The target was Redoxin, from Leptospira.

Target sequence: MKTILWVLISLLSFGSLAADPNDQSEVRNIPLYSLDLERKTLYQELDQIPDEDLVILNFTSSDCPPCKEEIPNLLEYSKKWNASHPKRKLHLWIIFVGDDPGSVSELANELGIKRQTSLYFDSLQTSMRILEFPGTPTSMVVQKKKIIFKEYGYTRENWSKMISILENKR

Starting binder sequence: SLKEKVAKKILNEFIEFLKNRMPASKFQNKIIKILKDYESKLTEKDKMRNNILADKLIAIAYEIDKIWKELEKLQ

Folding the sequences together gives this model.
Amino acid sequence: MKTILWVLISLLSFGSLAADPNDQSEVRNIPLYSLDLERKTLYQELDQIPDEDLVILNFTSSDCPPCKEEIPNLLEYSKKWNASHPKRKLHLWIIFVGDDPGSVSELANELGIKRQTSLYFDSLQTSMRILEFPGTPTSMVVQKKKIIFKEYGYTRENWSKMISILENKR
Amino acid sequence: SLKEKVAKKILNEFIEFLKNRMPASKFQNKIIKILKDYESKLTEKDKMRNNILADKLIAIAYEIDKIWKELEKLQ
């Protein structure tokens, strides 16, 4: 009786049903619009940075209270990382999903996004469909095109997990 | 007009995607090339109209890819 239960618990622990949030799958390409409405793609932008560098893709929106809390922490963390003269840089890319550039320009300015990070727009929410995330905030960490972290929501647990993964790649 | 020619090229690629059960990533790459080939020849307004069409069709193509994969599991 206990041996059968232990085997079942072990099978559940191996998690054939649990999706590994650090799945090493390749990130799919998406459209990214600049503040000036120039169309770019994620792959086009990734090709411009060194392969060893890390990129945080933060999908956010103007009507998202947790996003407003998360973004200052992301800005501070990435600034401290890059100021430490690291082996690899940490790029923070803020992507407004479902917003037009004109509608959030003041918010982006107030948060200091325009001057500290790369700022992109996906007004049609195309990235949500292609990358299969349910909403904002969603953070992904990629190296080259490899997804090493992906989580929906700004929680203490998700933040700690992302930081742990980033620190392991430092 | 040139913008209508570009829109027609995009729609024709989508028809080929459906006909050939093309991978959505391959379709997307073909659309990106079409948009790039004409970007310097169009006004910003006309580029935006074509970009909206392209983005919607690319998103749909990925949804269709998921459906095709589910149908294969039933086989």
């Amino acid at each position: 009786m206990k041996t059968i239960l232990w085997v079942l618990i072990s099978l559940l622990s191996f998690g054939s049903l649990a999706a590994d949030p650090n799945d090493q799958s390749e990130v799919r390409n998406i459209p990214l619009y600049s503040l000036d409405l120039e169309r770019k793609t994620l792959y086009q932008e990734l090709d411009q940075i060194p392969d060893e560098d890390l990129v945080i893709l933060n999908f956010t929106s103007s009507d998202c209270p947790p996003c407003k809390e998360e973004i200052p922490n992301l800005l501070e963390y990435s600034k401290k990382w890059n100021a430490s003269h690291p082996k690899r840089k940490l790029h923070l890319w803020i992507i407004f999903v479902g917003d037009d550039p004109g509608s959030v320009s003041e918010l982006a300015n107030e948060l200091g996004i325009k001057r500290q990070t790369s700022l992109y727009f996906d007004s049609l929410q195309t990235s949500m469909r292609i990358l299969e995330f349910p909403g904002t905030p969603t953070s992904m960490v990629v190296q080259k095109k490899k997804i090493i972290f992906k989580e929906y929501g700004y929680t203490r647990e998700n933040w700690s997990k992302m930081i742990s993964i980033l620190e392991n790649k430092r | 007009s040139l913008k209508e020619k570009v829109a027609k090229k995009i729609l024709n690629e989508f028809i080929e995607f459906l006909k050939n059960r093309m991978p959505a990533s391959k379709f997307q790459n073909k659309i990106i090339k079409i948009l790039k080939d004409y970007e310097s020849k169009l006004t910003e307004k006309d580029k935006m109209r074509n970009n909206i069409l392209a983005d919607k069709l690319i998103a749909i193509a990925y949804e269709i890819d998921k459906i095709w994969k589910e149908l294969e599991k039933l086989q």

Every structure and outcome here was computed, and none was confirmed by experiment.

We begin with I52V, in helix 3 of the binder, which was far inferior by the score to its parent, the starting design. I52 had rested against the target's L124, whereas the valine variant could not be placed reliably on the target. Valine is just as branched but one carbon smaller, so the likely problem was too short a reach toward that leucine. The parent kept I52.

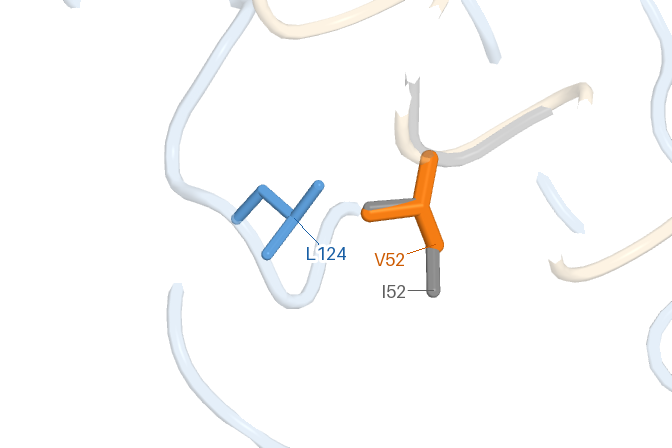
I52V laid onto the parent's pose beside target L124, with the old side chain in gray, the new one in orange and the target in blue. Throughout, dashed lines are the polar contacts of just the one model drawn; a bond that most other predictions lack is treated as absent in the text.

A59T, further along that helix, was predicted to weaken binding and was set aside. The alanine had sat against the target's R129, and with threonine the binding geometry became uncertain. A lone methyl group lets two helices approach closely, so there may have been little room for a branched side chain.

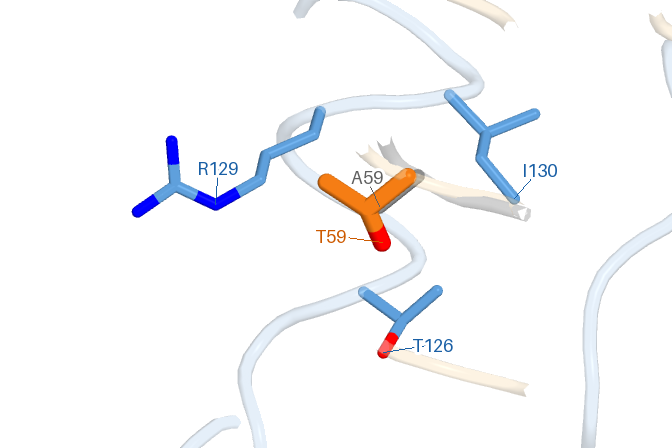
A59T on the parent's pose, with target T126, R129 and I130.

Next came D55S, which proved much inferior by the score. Consider what this helix 3 aspartate had been doing: it touched the target's P31, hydrogen-bonded to its Y33 and formed a salt bridge with its R39. The variant gave no dependable complex, but a short, neutral serine could hardly have replaced that network. D55 stayed.

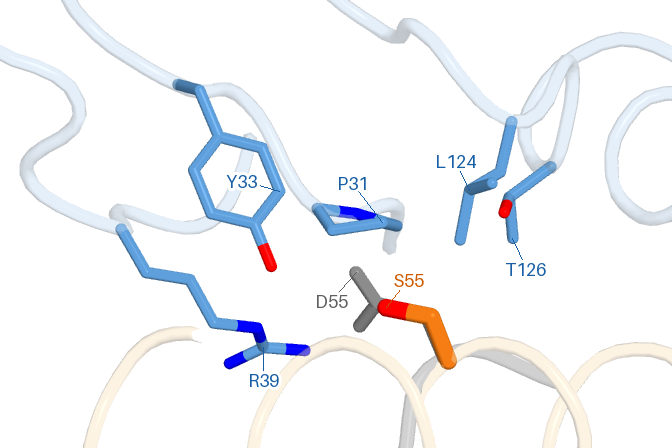
D55S on the parent's pose, among target P31, Y33, R39, L124 and T126.

Two replacements together, Q28T and A59S, gave a variant inferior to the parent by the score, and neither was kept. In helix 2, Q28 had lain against the target's N29 and hydrogen-bonded to its backbone, while A59 had met the target's R129. The new contacts were unresolved. Threonine may have been too short, or serine too polar for a snug site, and the pairing left the blame undivided.

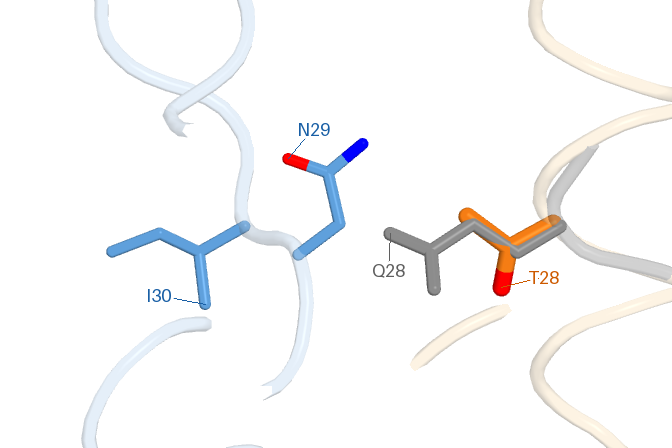
Q28T on the parent's pose, near target N29 and I30.

With N51M, in helix 3, predicted binding weakened sharply. The asparagine had fitted against the target's Y33 and R39, which also partnered the binder's D55. No reliable arrangement emerged with methionine, whose longer, nonpolar chain perhaps disturbed this polar cluster. The parent stood.

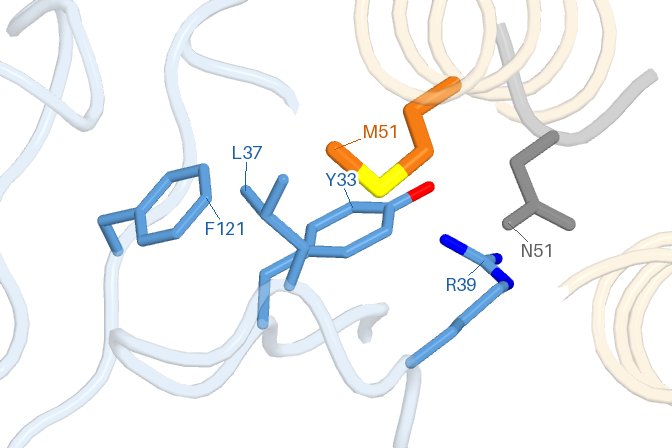
N51M with target Y33, L37, R39 and F121.

Y62F, also in helix 3, came out inferior by the score and was dropped. The tyrosine had leaned on the target's R28 and I130, and the variant's placement was doubtful. Phenylalanine lacks only the hydroxyl, which suggests that this group mattered, although no hydrogen bond was seen that would explain why.

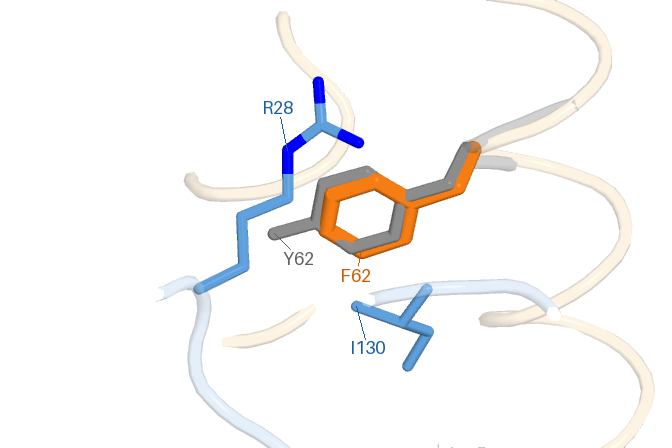
Y62F on the parent's pose, beside target R28 and I130.

Back at position 55, D55R was predicted to weaken binding greatly. There was no trustworthy complex to inspect, but the aspartate's salt bridge to the target's R39 would presumably have given way to repulsion and crowding. Taken with the serine result, this pointed to a need for a compact, negative side chain, and the aspartate remained.

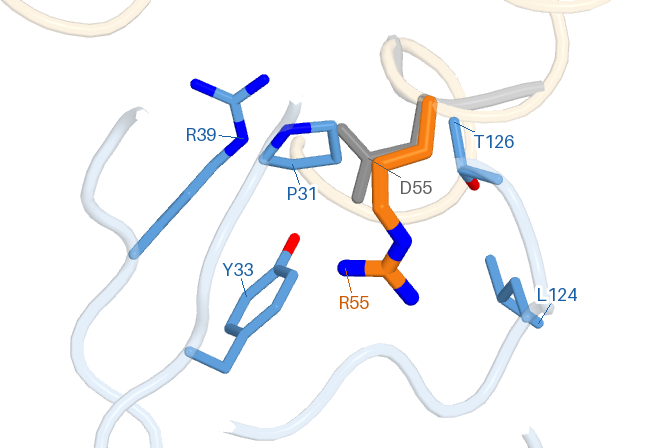
D55R on the parent's pose, among target P31, Y33, R39, L124 and T126.

The variant combining A59Q and K66N was far inferior by the score and went no further. It put a larger residue where alanine had met the target's R129, and it removed the helix 3 lysine that formed a salt bridge with the target's E132. Either could have been costly, and the uncertain structure could not tell us which.

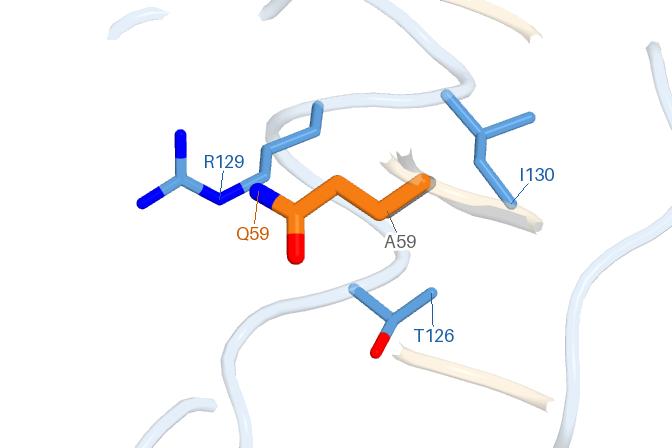
A59Q on the parent's pose, with target T126, R129 and I130.

In helix 2, L35F weakened predicted binding. Leucine had lain against the target's R39, whose side chain offers a hydrocarbon stretch as well as a charge. The variant had no well-defined position, so I can only suggest that a rigid ring fitted less comfortably there. L35 was retained.

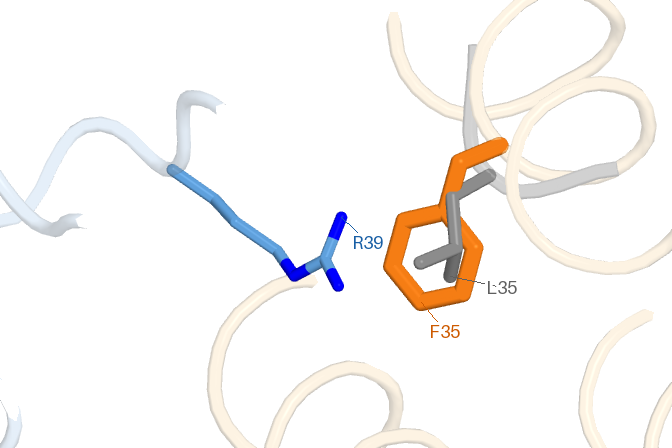
L35F on the parent's pose, next to target R39.

For Q28E, the prediction was much weaker binding. Glutamine and glutamate are nearly the same shape, but only glutamine ordinarily donates a hydrogen bond from its side chain. Although the new contacts could not be established, losing the bond to the backbone of the target's N29 was a plausible cause. The parent kept Q28.

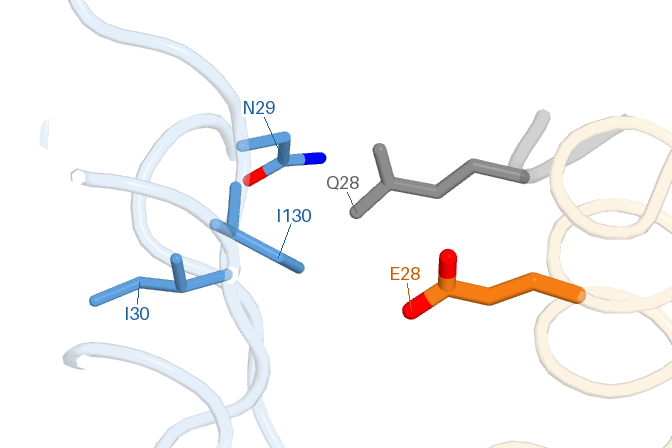
Q28E with target N29, I30 and I130.

L35D with K66V was inferior by the score, and both were discarded. The variant gave up the leucine against the target's R39 and the lysine paired with its E132, and no convincing complex resulted. You might have expected an aspartate to suit the arginine, but any such benefit did not carry the pair.

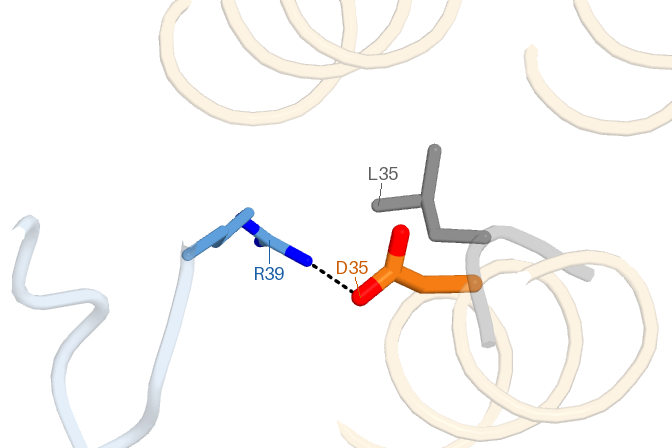
L35D beside target R39.

K69W, late in helix 3, was predicted to weaken binding substantially. The lysine had been near the target's R28, so removing its positive charge might have eased a repulsion. Yet the tryptophan variant could not be positioned with confidence, and the contacts did not explain the loss. The starting design remained the parent.

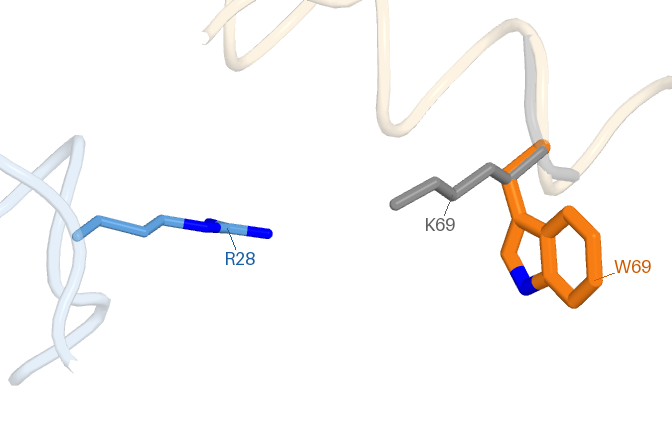
K69W on the parent's pose, near target R28.

R49F and E70L, both in helix 3, made a variant far superior by the score. Neither position held a consistent contact with the target before or after, so direct contacts did not account for the gain. The binder did shift on the target. Exchanging charged residues for hydrophobic ones may have changed how its helices settled, though neither replacement could be credited alone. This variant became the parent.

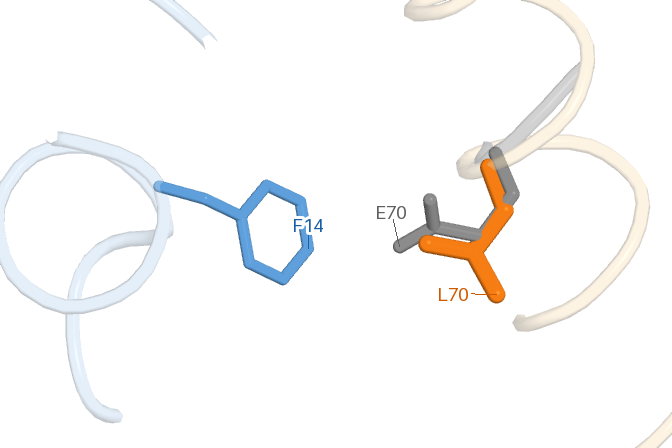
E70L with target F14, the old binder laid onto the new pose.

On that background, E44K was predicted to strengthen binding. The glutamate, early in helix 3, had had no lasting partner on the target. The lysine hydrogen-bonded to the backbone of the target's D36, and the binder shifted again. A long side chain ending in a hydrogen-bond donor plausibly supplied an extra anchor on that loop, and K44 was carried forward.

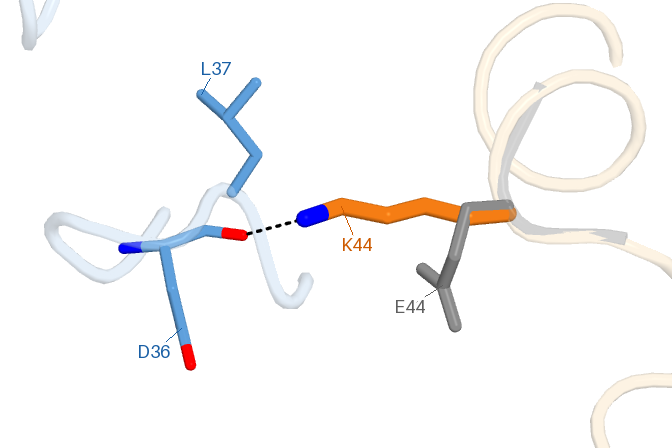
E44K with target D36 and L37.

Pairing Q28S with M48F produced a variant far inferior by the score to this new parent. Serine lost the glutamine's hold on the target's N29, and phenylalanine lost the contact that M48, in helix 3, had made with the target's Y33 and L37. The binder also moved. Shorter reach at one site or rigid bulk at the other could have been responsible, and neither replacement was kept.

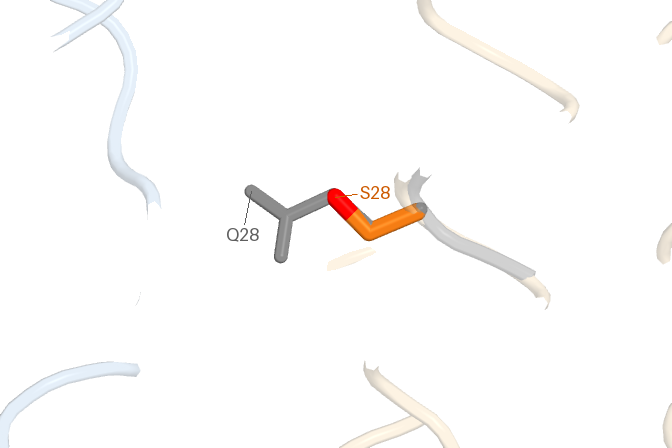
Q28S, the old binder laid onto the new pose, with no target residue close enough to draw.

I32Y, in helix 2, greatly weakened predicted binding. Isoleucine had touched the target's T41, and tyrosine reached its N29 and R39 as well. Elsewhere, however, the binder's L35 came away from target R39, its N51 from target Y33, and its K66 from the salt bridge with target E132. The larger ring apparently gained local contacts at the expense of the wider fit, so I32 stayed.

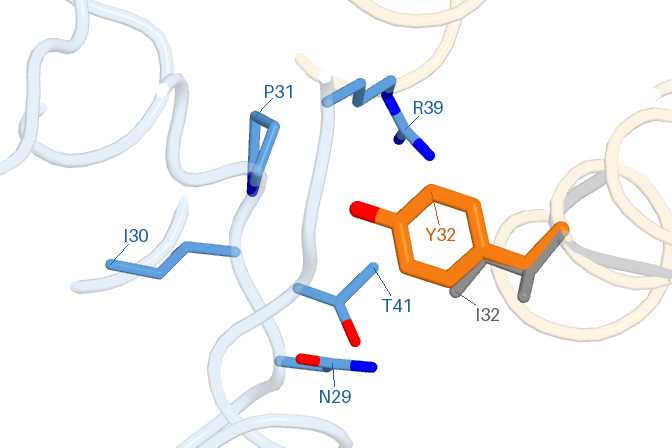
I32Y with target N29, I30, P31, R39 and T41, the old binder laid onto the new pose.

Then came I60K, in helix 3, which was superior by the score. Isoleucine had only grazed the target's R129, and lysine put a positive charge near that arginine, hardly an obvious advantage. Meanwhile, the binder's K69 was no longer close to the target's R28. That relief may have helped, but the contacts gave no clear explanation. K60 joined the parent.

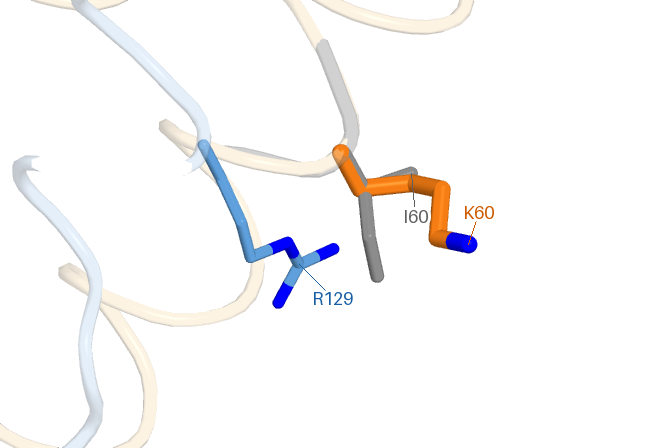
I60K beside target R129, the old binder laid onto the new pose.

K26E together with M48I left predicted binding essentially unchanged. Position 26, in helix 2, had no persistent target contact either way. At position 48, methionine had rested on the target's Y33 and L37, whereas isoleucine merely brushed L37. Either that packing was partly dispensable or K26E offset its loss. The parent was retained.

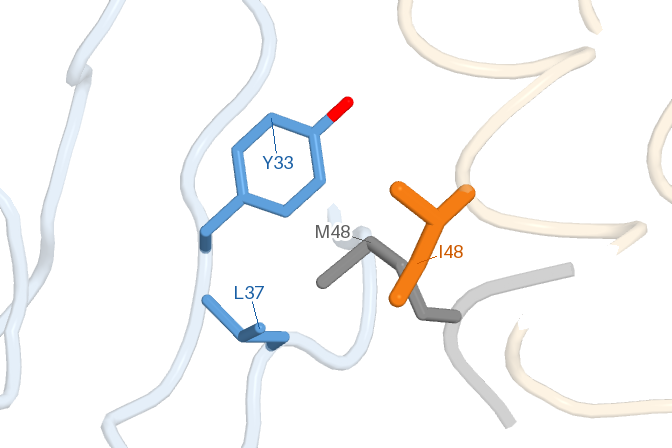
M48I with target Y33 and L37.

The best design overall therefore carried E44K, R49F, I60K and E70L. It was far superior to the start by the score, and its interface was predicted with confidence.

Final binder sequence: SLKEKVAKKILNEFIEFLKNRMPASKFQNKIIKILKDYESKLTKKDKMFNNILADKLIAKAYEIDKIWKLLEKLQ

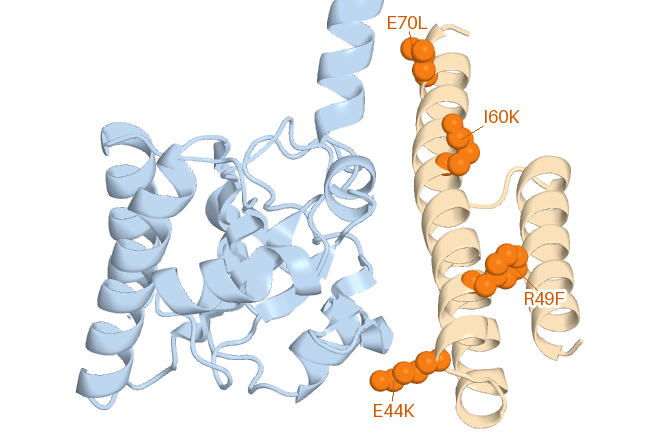
The final complex, with the target in pale blue, the binder in pale orange and the side chains of E44K, R49F, I60K and E70L as orange spheres.

So what did this target want from a binder? In helix 3, the predictions favored an aspartate at 55 facing the target's Y33 and R39, a compact polar asparagine at 51, and isoleucine's full reach from 52 to the target's L124. They also favored a small alanine at 59 and a tyrosine at 62. Salt bridges from the binder's E63 to target R129 and from its K66 to target E132 completed that face, though neither was tested alone.

In helix 2, the predictions preferred glutamine at 28 for the backbone of the target's N29, with aliphatic side chains at 32 and 35 against the target's T41 and R39. Around this core, they favored lysines at binder positions 44 and 60 and, as a pair, the hydrophobic F49 and L70, while methionine at 48 appeared negotiable. What they argued against was removing or reversing the charge at 55, shortening 52, putting methionine at 51 or an acid at 28, enlarging 59, and introducing bulky rings at 32, 35 or 69.